# Reading a minibinder interface, substitution by substitution

The target is a hemerythrin HHE cation binding domain-containing protein from Burkholderiaceae.

Target sequence: MSLTTILKGEHQEIFRLLEACRDLGLTDAGRAKLKEAKALVMAHLAREDRSLYPQMQQHAVTKDLATSYASEMKGISQEVLTFFDSLERGKTGMDFARQMGAAIVHLRQRMTREEIRLYPAFDQHCA

Starting minibinder: SESELERMKKILEKQFGFLPQEVKDKIIKVFDKAEKGEPFGEEDGKVIKEVLSYFSEAEADNLHFHVVMHFPNLAPLFEKELEKWLKRRQ

In silico complex, binder last:
Amino acid sequence: MSLTTILKGEHQEIFRLLEACRDLGLTDAGRAKLKEAKALVMAHLAREDRSLYPQMQQHAVTKDLATSYASEMKGISQEVLTFFDSLERGKTGMDFARQMGAAIVHLRQRMTREEIRLYPAFDQHCA
Amino acid sequence: SESELERMKKILEKQFGFLPQEVKDKIIKVFDKAEKGEPFGEEDGKVIKEVLSYFSEAEADNLHFHVVMHFPNLAPLFEKELEKWLKRRQ
């Protein structure tokens, strides 16, 4: 199974878990599901950092694209992980739900762009 | 695919089943307006206030979460009533 096939599969599972969280709400079941989503997001980002970006950054054709995506994804990753950490500590309130909604939308937009541009460039030049 | 209103009806039954049925019926009408994009009036705020009167803070936060996720256009009105309700409890 190719690296980008694995990465796309992780995207699908991440969003499956986030949809379950959305429907379960701020309950023990929802928090447990969100913890599961956090673990998968962390493992996914580590796989990209270990296996995707270093190879793309070694090729002149993909170097600038990879640097741009890695920089943007690092910022998104910190925002999302900070959000997961605050939820795990039991933080709630009116800003929390909006932050979660924004994080989910932001992550979805980014992962879609990875599948449309970043991963095809990897497959074409690095695989 | 299931509408946001149908998802919220299931959530009400599963997680807020303790609410009297007439109260559930009132808030479902508010969610229906939200799904259709209809404007909210004073009466919708009164329904939200009534619903909150049955809740702990955890239950109120949970319903607020679902409102933000499923009916973002309703969230400002819900949050206005929630803020008033939290102040009265302090």

Every structure and outcome described here is a computed prediction, not a measurement.

## Trial 1

Is predicted binding better after p.Gln15Phe and p.His70Lys, or not? In the starting design, our first template, Gln15 hydrogen-bonds to the backbone of target Leu24, while His70 hydrogen-bonds to and rests against target Arg22.

Result: Not. It's worse, and the variant cannot be placed reliably. Phenylalanine cannot make glutamine's hydrogen bond, and lysine brings positive charge toward an arginine, so either could be responsible.

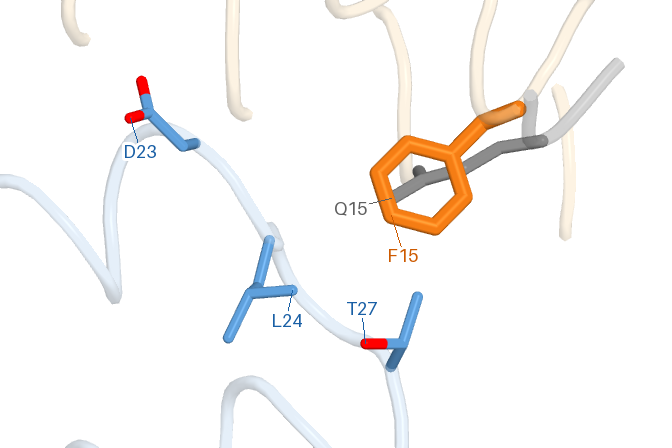
Binder p.Gln15Phe near target Asp23, Leu24 and Thr27, with the old side chain gray, the new one orange and target residues blue. These views use one predicted model apiece and draw its polar contacts as dashes; some don't hold up in repeat predictions, and the text doesn't count them.

## Trial 2

How does predicted binding shift, if at all, with p.Arg7Val and p.Phe65Met? Binder Arg7 forms a salt bridge with target Glu19, though it also lies near the like-charged Arg22. Binder Phe65 nestles against target Arg22, Gly25, Leu26, Ala97 and Met100.

Result: It shifts downward, leaving the binder's position uncertain. Losing the charge pair, the broad aromatic ring or both may be to blame.

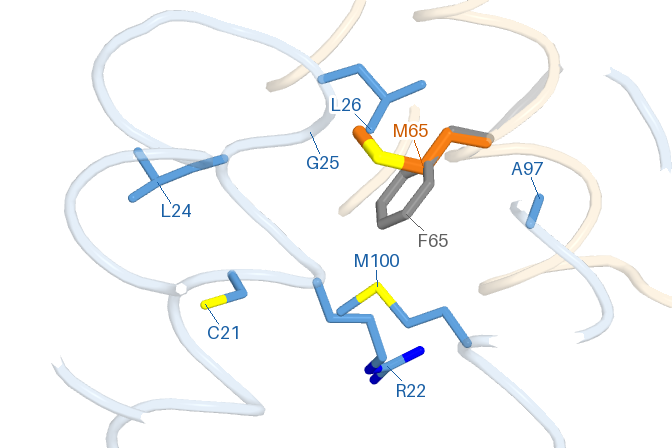
Binder p.Phe65Met, overlaid on the template's pose, among target Arg22, Gly25, Leu26, Ala97 and Met100.

## Trial 3

Could p.Glu57Ile and p.His66Gln boost predicted binding? Both sit in binder helix 4, where Glu57 has no consistent target contact and His66 only grazes the target from Arg22 to Gly25.

Result: No, they likely reduce it. No dependable pose emerges, and such faint original contacts do not explain the loss.

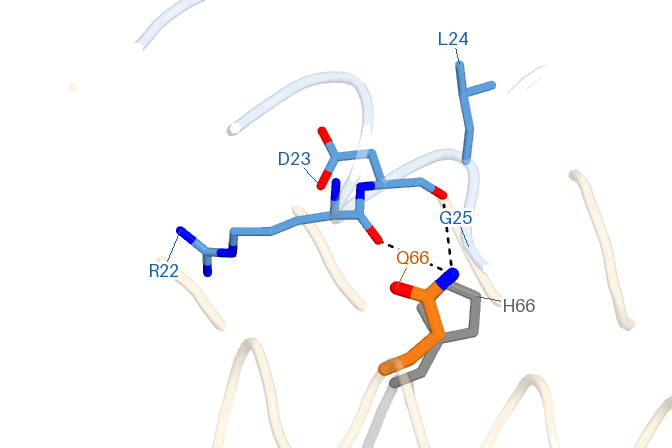
Binder p.His66Gln beside target Arg22, Asp23, Leu24 and Gly25.

## Trial 4

Do p.Asp61Trp and p.Leu82Tyr make modelled binding better, or not? Binder Asp61 brushes target Leu26, Thr92 and Gly93, while Leu82, in helix 5, leans on target Met94.

Result: Not. It's worse, with no trustworthy placement. Both substitutions add aromatic bulk around the same target loop, so crowding is plausible, though neither is tested alone.

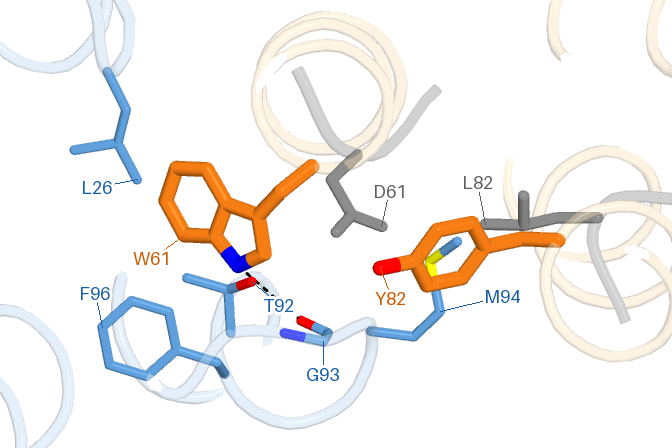
Binder p.Asp61Trp and p.Leu82Tyr around target Leu26, Thr92, Gly93 and Met94.

## Trial 5

Which way, if any, do p.Asp61Ile and p.Leu77Ala move predicted binding? Binder Asp61 again starts from its light contact with target Leu26, Thr92 and Gly93, and Leu77 makes no lasting contact.

Result: It moves upward, and both substitutions enter the template. Ile61 keeps those light contacts and also brushes target Met94, while Ala77 stays off the interface. A moderately sized hydrophobic residue may suit this patch better than a carboxylate, but Ala77 could contribute indirectly.

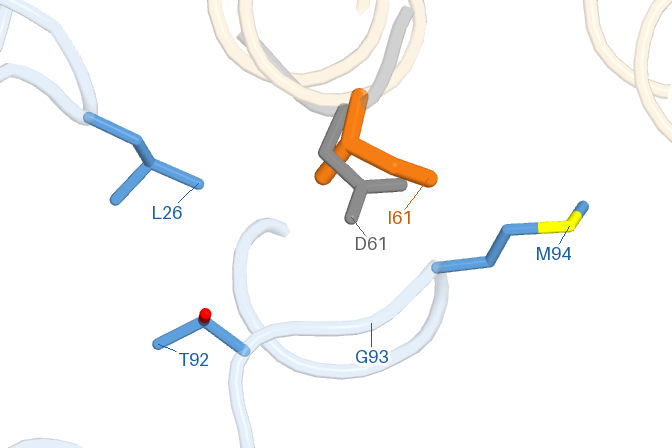
Binder p.Asp61Ile near target Leu26, Thr92, Gly93 and Met94.

## Trial 6

Could p.Glu4Gln and p.Met69Glu strengthen predicted binding? Binder Glu4 forms a salt bridge with target Arg22. Binder Met69 hydrogen-bonds to that arginine through its backbone and lies against target Arg22, Ala97 and Met100.

Result: No, they likely weaken it greatly, and the pose becomes unreliable. Glutamine gives up the salt bridge, while glutamate puts charge on a partly hydrophobic surface. Either could be costly.

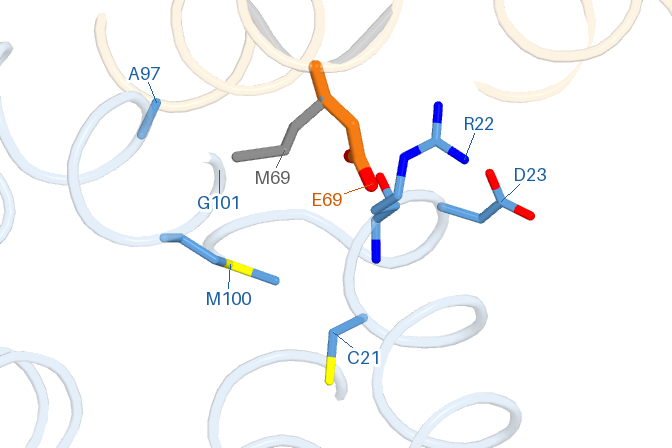
Binder p.Met69Glu, overlaid on the template's pose, near target Arg22, Ala97 and Met100.

## Trial 7

Is computed binding better after p.Ser3Thr, or not? Ser3 sits in a loop at the binder's N-terminus, without steady target contact.

Result: Not better; about the same, so the template keeps serine. Thr3 also stays clear of the target, presumably leaving its extra methyl group little to do.

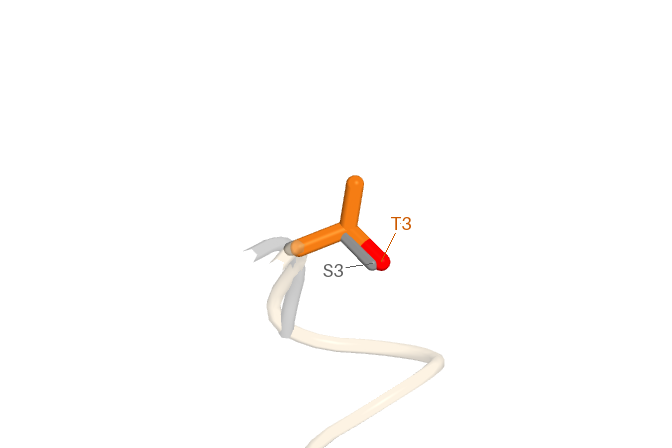
Binder p.Ser3Thr, with no target residue close enough to draw.

## Trial 8

How does predicted binding respond to p.Glu4Pro and p.Phe65Ile? Binder Glu4 pairs with target Arg22, and in this template Phe65 sits against target Gly25, Leu26, Phe96, Ala97 and Met100.

Result: It falls sharply, with no convincing pose. Proline removes the charge and may disturb helix 1, while isoleucine lacks the ring's reach and flat face. Their effects cannot be separated here.

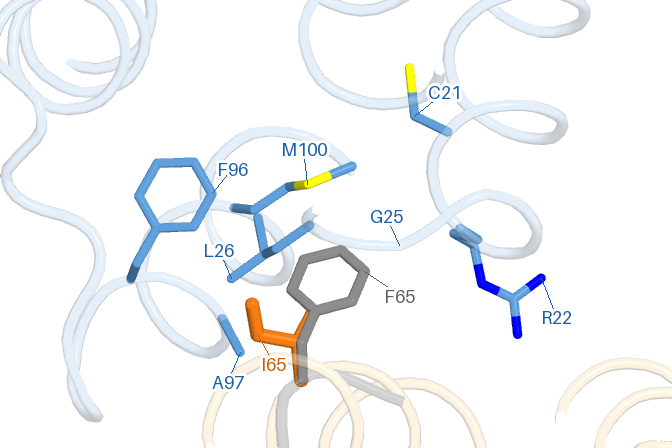
Binder p.Phe65Ile, overlaid on the template's pose, among target Gly25, Leu26, Phe96, Ala97 and Met100.

## Trial 9

Could p.His64Val boost modelled binding? His64, in binder helix 4, rests on target Met94.

Result: No, it likely reduces it severely, and the binder has no clear placement. Valine may be too short to replace the ring against methionine, and its branching is less favorable in a helix. Simply being more hydrophobic is apparently not enough.

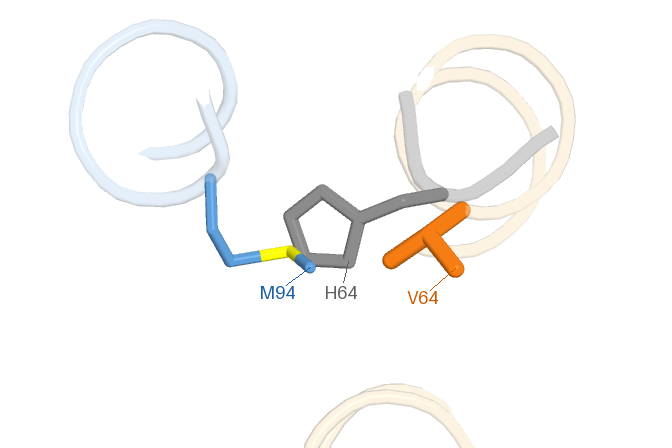
Binder p.His64Val beside target Met94.

## Trial 10

Is predicted binding better with p.Asn62Thr, or not? Binder Asn62 hydrogen-bonds to the backbone of Leu26, in a target loop.

Result: Not. It's far worse, and the arrangement of the complex is uncertain. Threonine can hydrogen-bond too, but its shorter reach probably misses a backbone partner that has little freedom to adjust.

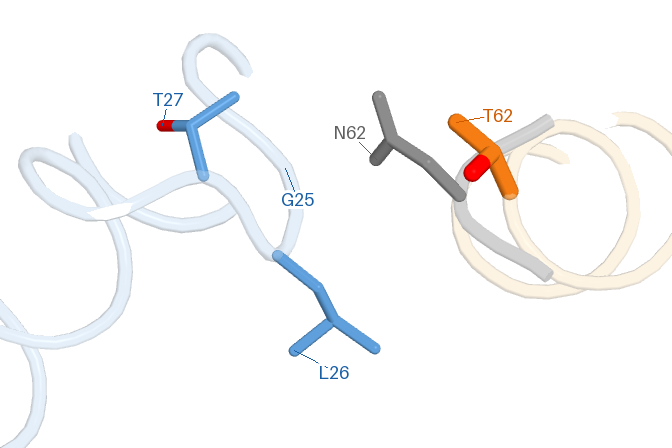
Binder p.Asn62Thr near target Gly25, Leu26 and Thr27.

## Trial 11

How do p.Arg7Lys and p.Gln15Asp shift expected binding, if at all? Binder Arg7 now forms salt bridges with target Glu19 and Asp23, still close to Arg22. Binder Gln15 bonds to the backbone of target Leu24.

Result: It shifts far downward, without a reliable pose. Lysine keeps the charge but may span the acids less well than arginine's broad tip. Aspartate is shorter than glutamine and normally cannot donate a side-chain hydrogen bond. Either could matter.

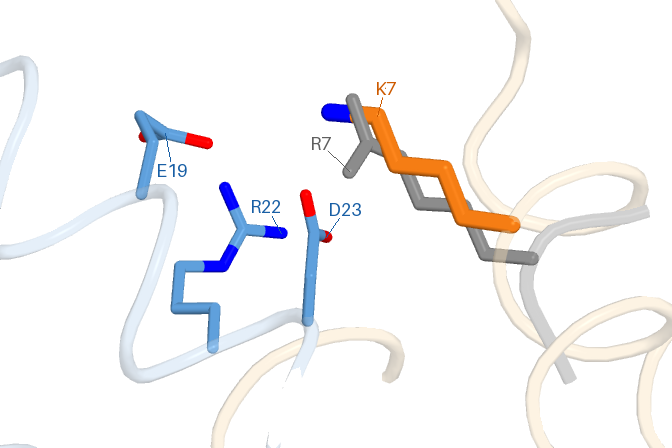
Binder p.Arg7Lys facing target Glu19, Arg22 and Asp23.

## Trial 12

Could p.Met69Glu with p.Leu82Met improve predicted binding? Binder Met69 lies against target Arg22, Ala97 and Met100, with a backbone hydrogen bond to Arg22. Binder Leu82 touches target Met94.

Result: No, they likely weaken it greatly, leaving the pose in doubt. Glu69 has now fared badly with different partners, which casts suspicion on it without clearing Met82.

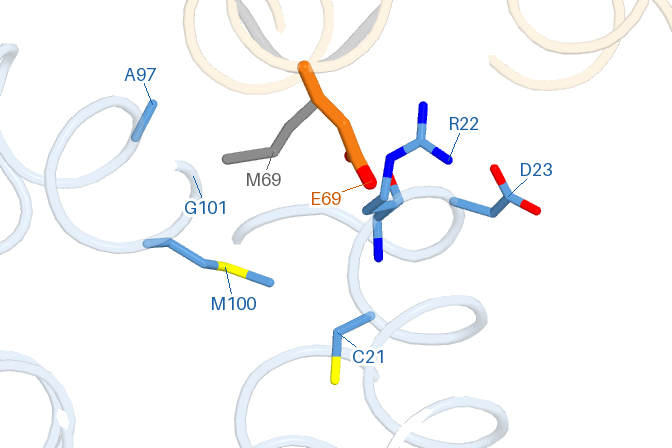
Binder p.Met69Glu, overlaid on the template's pose, beside target Arg22, Ala97, Met100 and Gly101.

## Trial 13

Is modelled binding better after p.Val68Ile, or not? Val68, in binder helix 4, sits against target Ala97.

Result: Better, yes, by a wide margin, and Ile68 joins the template. It keeps the Ala97 contact and reaches target Arg98, suggesting that the extra carbon fills spare room.

The surrounding interface adjusts too. Binder Gln15 gains a hydrogen bond to the backbone of target Asp23, and binder Asn62 settles against Leu26. Binder Phe65 trades target Phe96 and Ala97 for Ile104, while binder His66 loses a hydrogen bond to the Arg22 backbone. The gain may therefore reflect better seating overall.

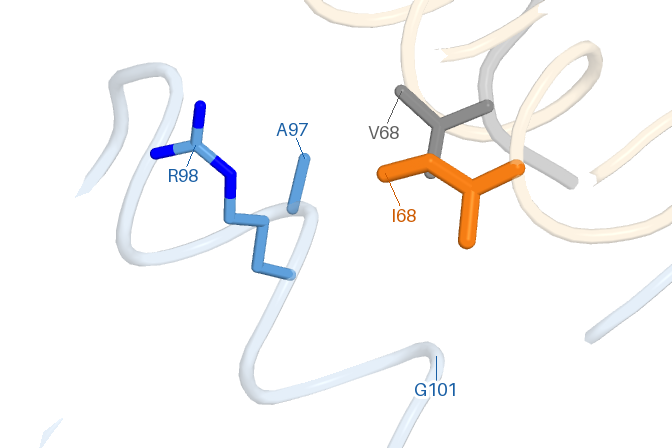
Binder p.Val68Ile against target Ala97, Arg98 and Gly101.

## Trial 14

How does predicted binding shift, if at all, with p.Gln21Lys and p.Lys33Arg? Both positions lie in binder helix 2, and neither holds a steady target contact.

Result: It shifts upward, and both substitutions are carried forward. Lys21 and Arg33 also stay off the interface, so contacts explain neither the gain nor which substitution supplies it.

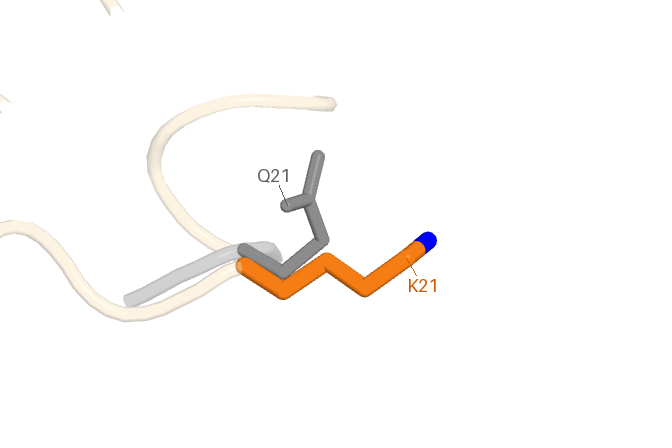
Binder p.Gln21Lys, with no target residue near enough to show.

## Trial 15

Could p.Arg7Met boost computed binding? Binder Arg7 pairs with target Glu19 and Asp23, despite the nearby positive charge of Arg22.

Result: No, it likely reduces it sharply, and no credible pose remains. Methionine is long but uncharged. With this substitution tested alone, the salt bridges appear to outweigh any repulsion from Arg22.

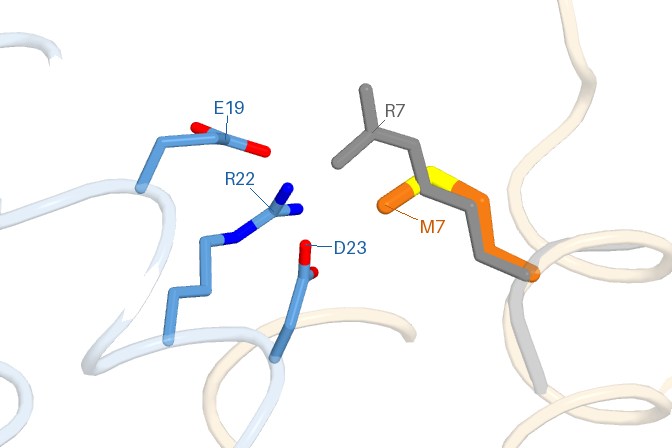
Binder p.Arg7Met, overlaid on the template's pose, near target Glu19, Arg22 and Asp23.

## Trial 16

Is predicted binding better after p.Met69Asn, or not? In the current template, Met69 lies against target Arg22, Gly101 and Ile104.

Result: Not. It's far worse. Asn69 only skims Arg22 and Gly101 and loses Ile104. Together with the glutamate variants, this suggests that the position needs a long, nonpolar side chain.

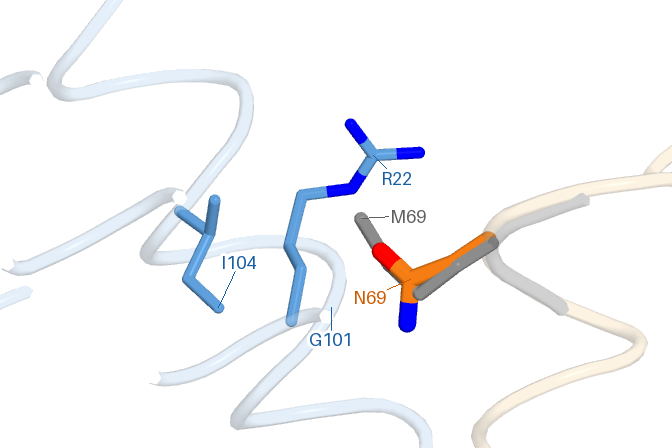
Binder p.Met69Asn near target Arg22, Gly101 and Ile104.

## Trial 17

Which way, if any, do p.Phe65Tyr and p.Ile68Phe shift predicted binding? Binder Phe65 fits against target Arg22, Gly25, Leu26, Met100 and Ile104, while binder Ile68 covers target Ala97 and Arg98.

Result: It shifts steeply downward. Tyr65 gains a hydrogen bond to the Arg22 backbone but loses Ile104, and Phe68 trades Ala97 for Gly101. The larger side chains may spoil a close fit despite the new bond, though neither can be blamed alone.

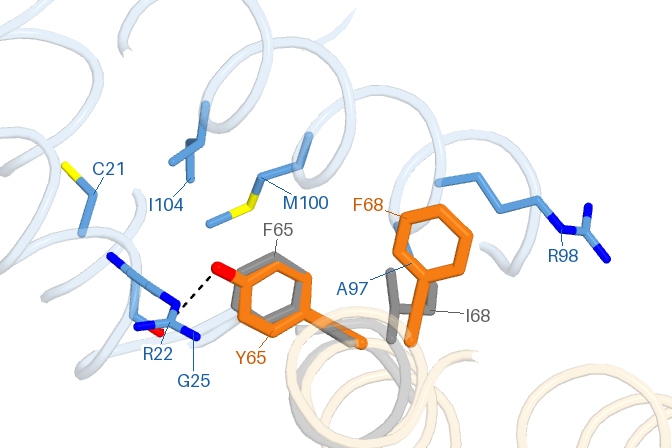
Binder p.Phe65Tyr and p.Ile68Phe among target Arg22, Gly25, Ala97, Arg98, Met100 and Ile104.

## What this target wants from a binder

The best design is the template from trial 14, carrying p.Gln21Lys, p.Lys33Arg, p.Asp61Ile, p.Val68Ile and p.Leu77Ala. It has a confidently modelled interface and is predicted to bind far better than the starting design.

Final sequence: SESELERMKKILEKQFGFLPKEVKDKIIKVFDRAEKGEPFGEEDGKVIKEVLSYFSEAEAINLHFHVIMHFPNLAPAFEKELEKWLKRRQ

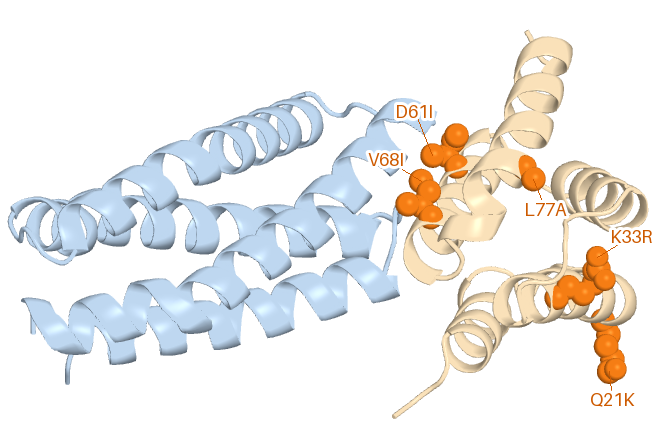
The final complex, with the target pale blue, the binder pale orange and the side chains that differ from the start as orange spheres.

The predictions favor a closely fitted, largely nonpolar face on binder helix 4. Ile68 against target Ala97 and Arg98 is the clearest gain. Long, nonpolar Met69 reaches target Ile104, and Phe65 spans from Leu26 to Met100, although its replacements are only tested in pairs. Target Met94 is surrounded by binder Ile61, the His64 ring and helix 5 residues Glu79, Leu82, Glu83 and Leu86.

Around this core, they favor well-matched polar groups: binder Arg7 for target Glu19 and Asp23, and the amides of Asn62 and, less certainly, Gln15 for the target backbone from Asp23 to Leu26. Binder Glu4 and His70 engage target Arg22, and binder Glu79 pairs with Arg98, though none is tested alone.

The predictions argue against removing the charge at binder position 7, putting shorter, branched residues at 62 or 64, or making 69 polar. More tentatively, they discourage extra aromatic bulk at 61, 65, 68 and 82.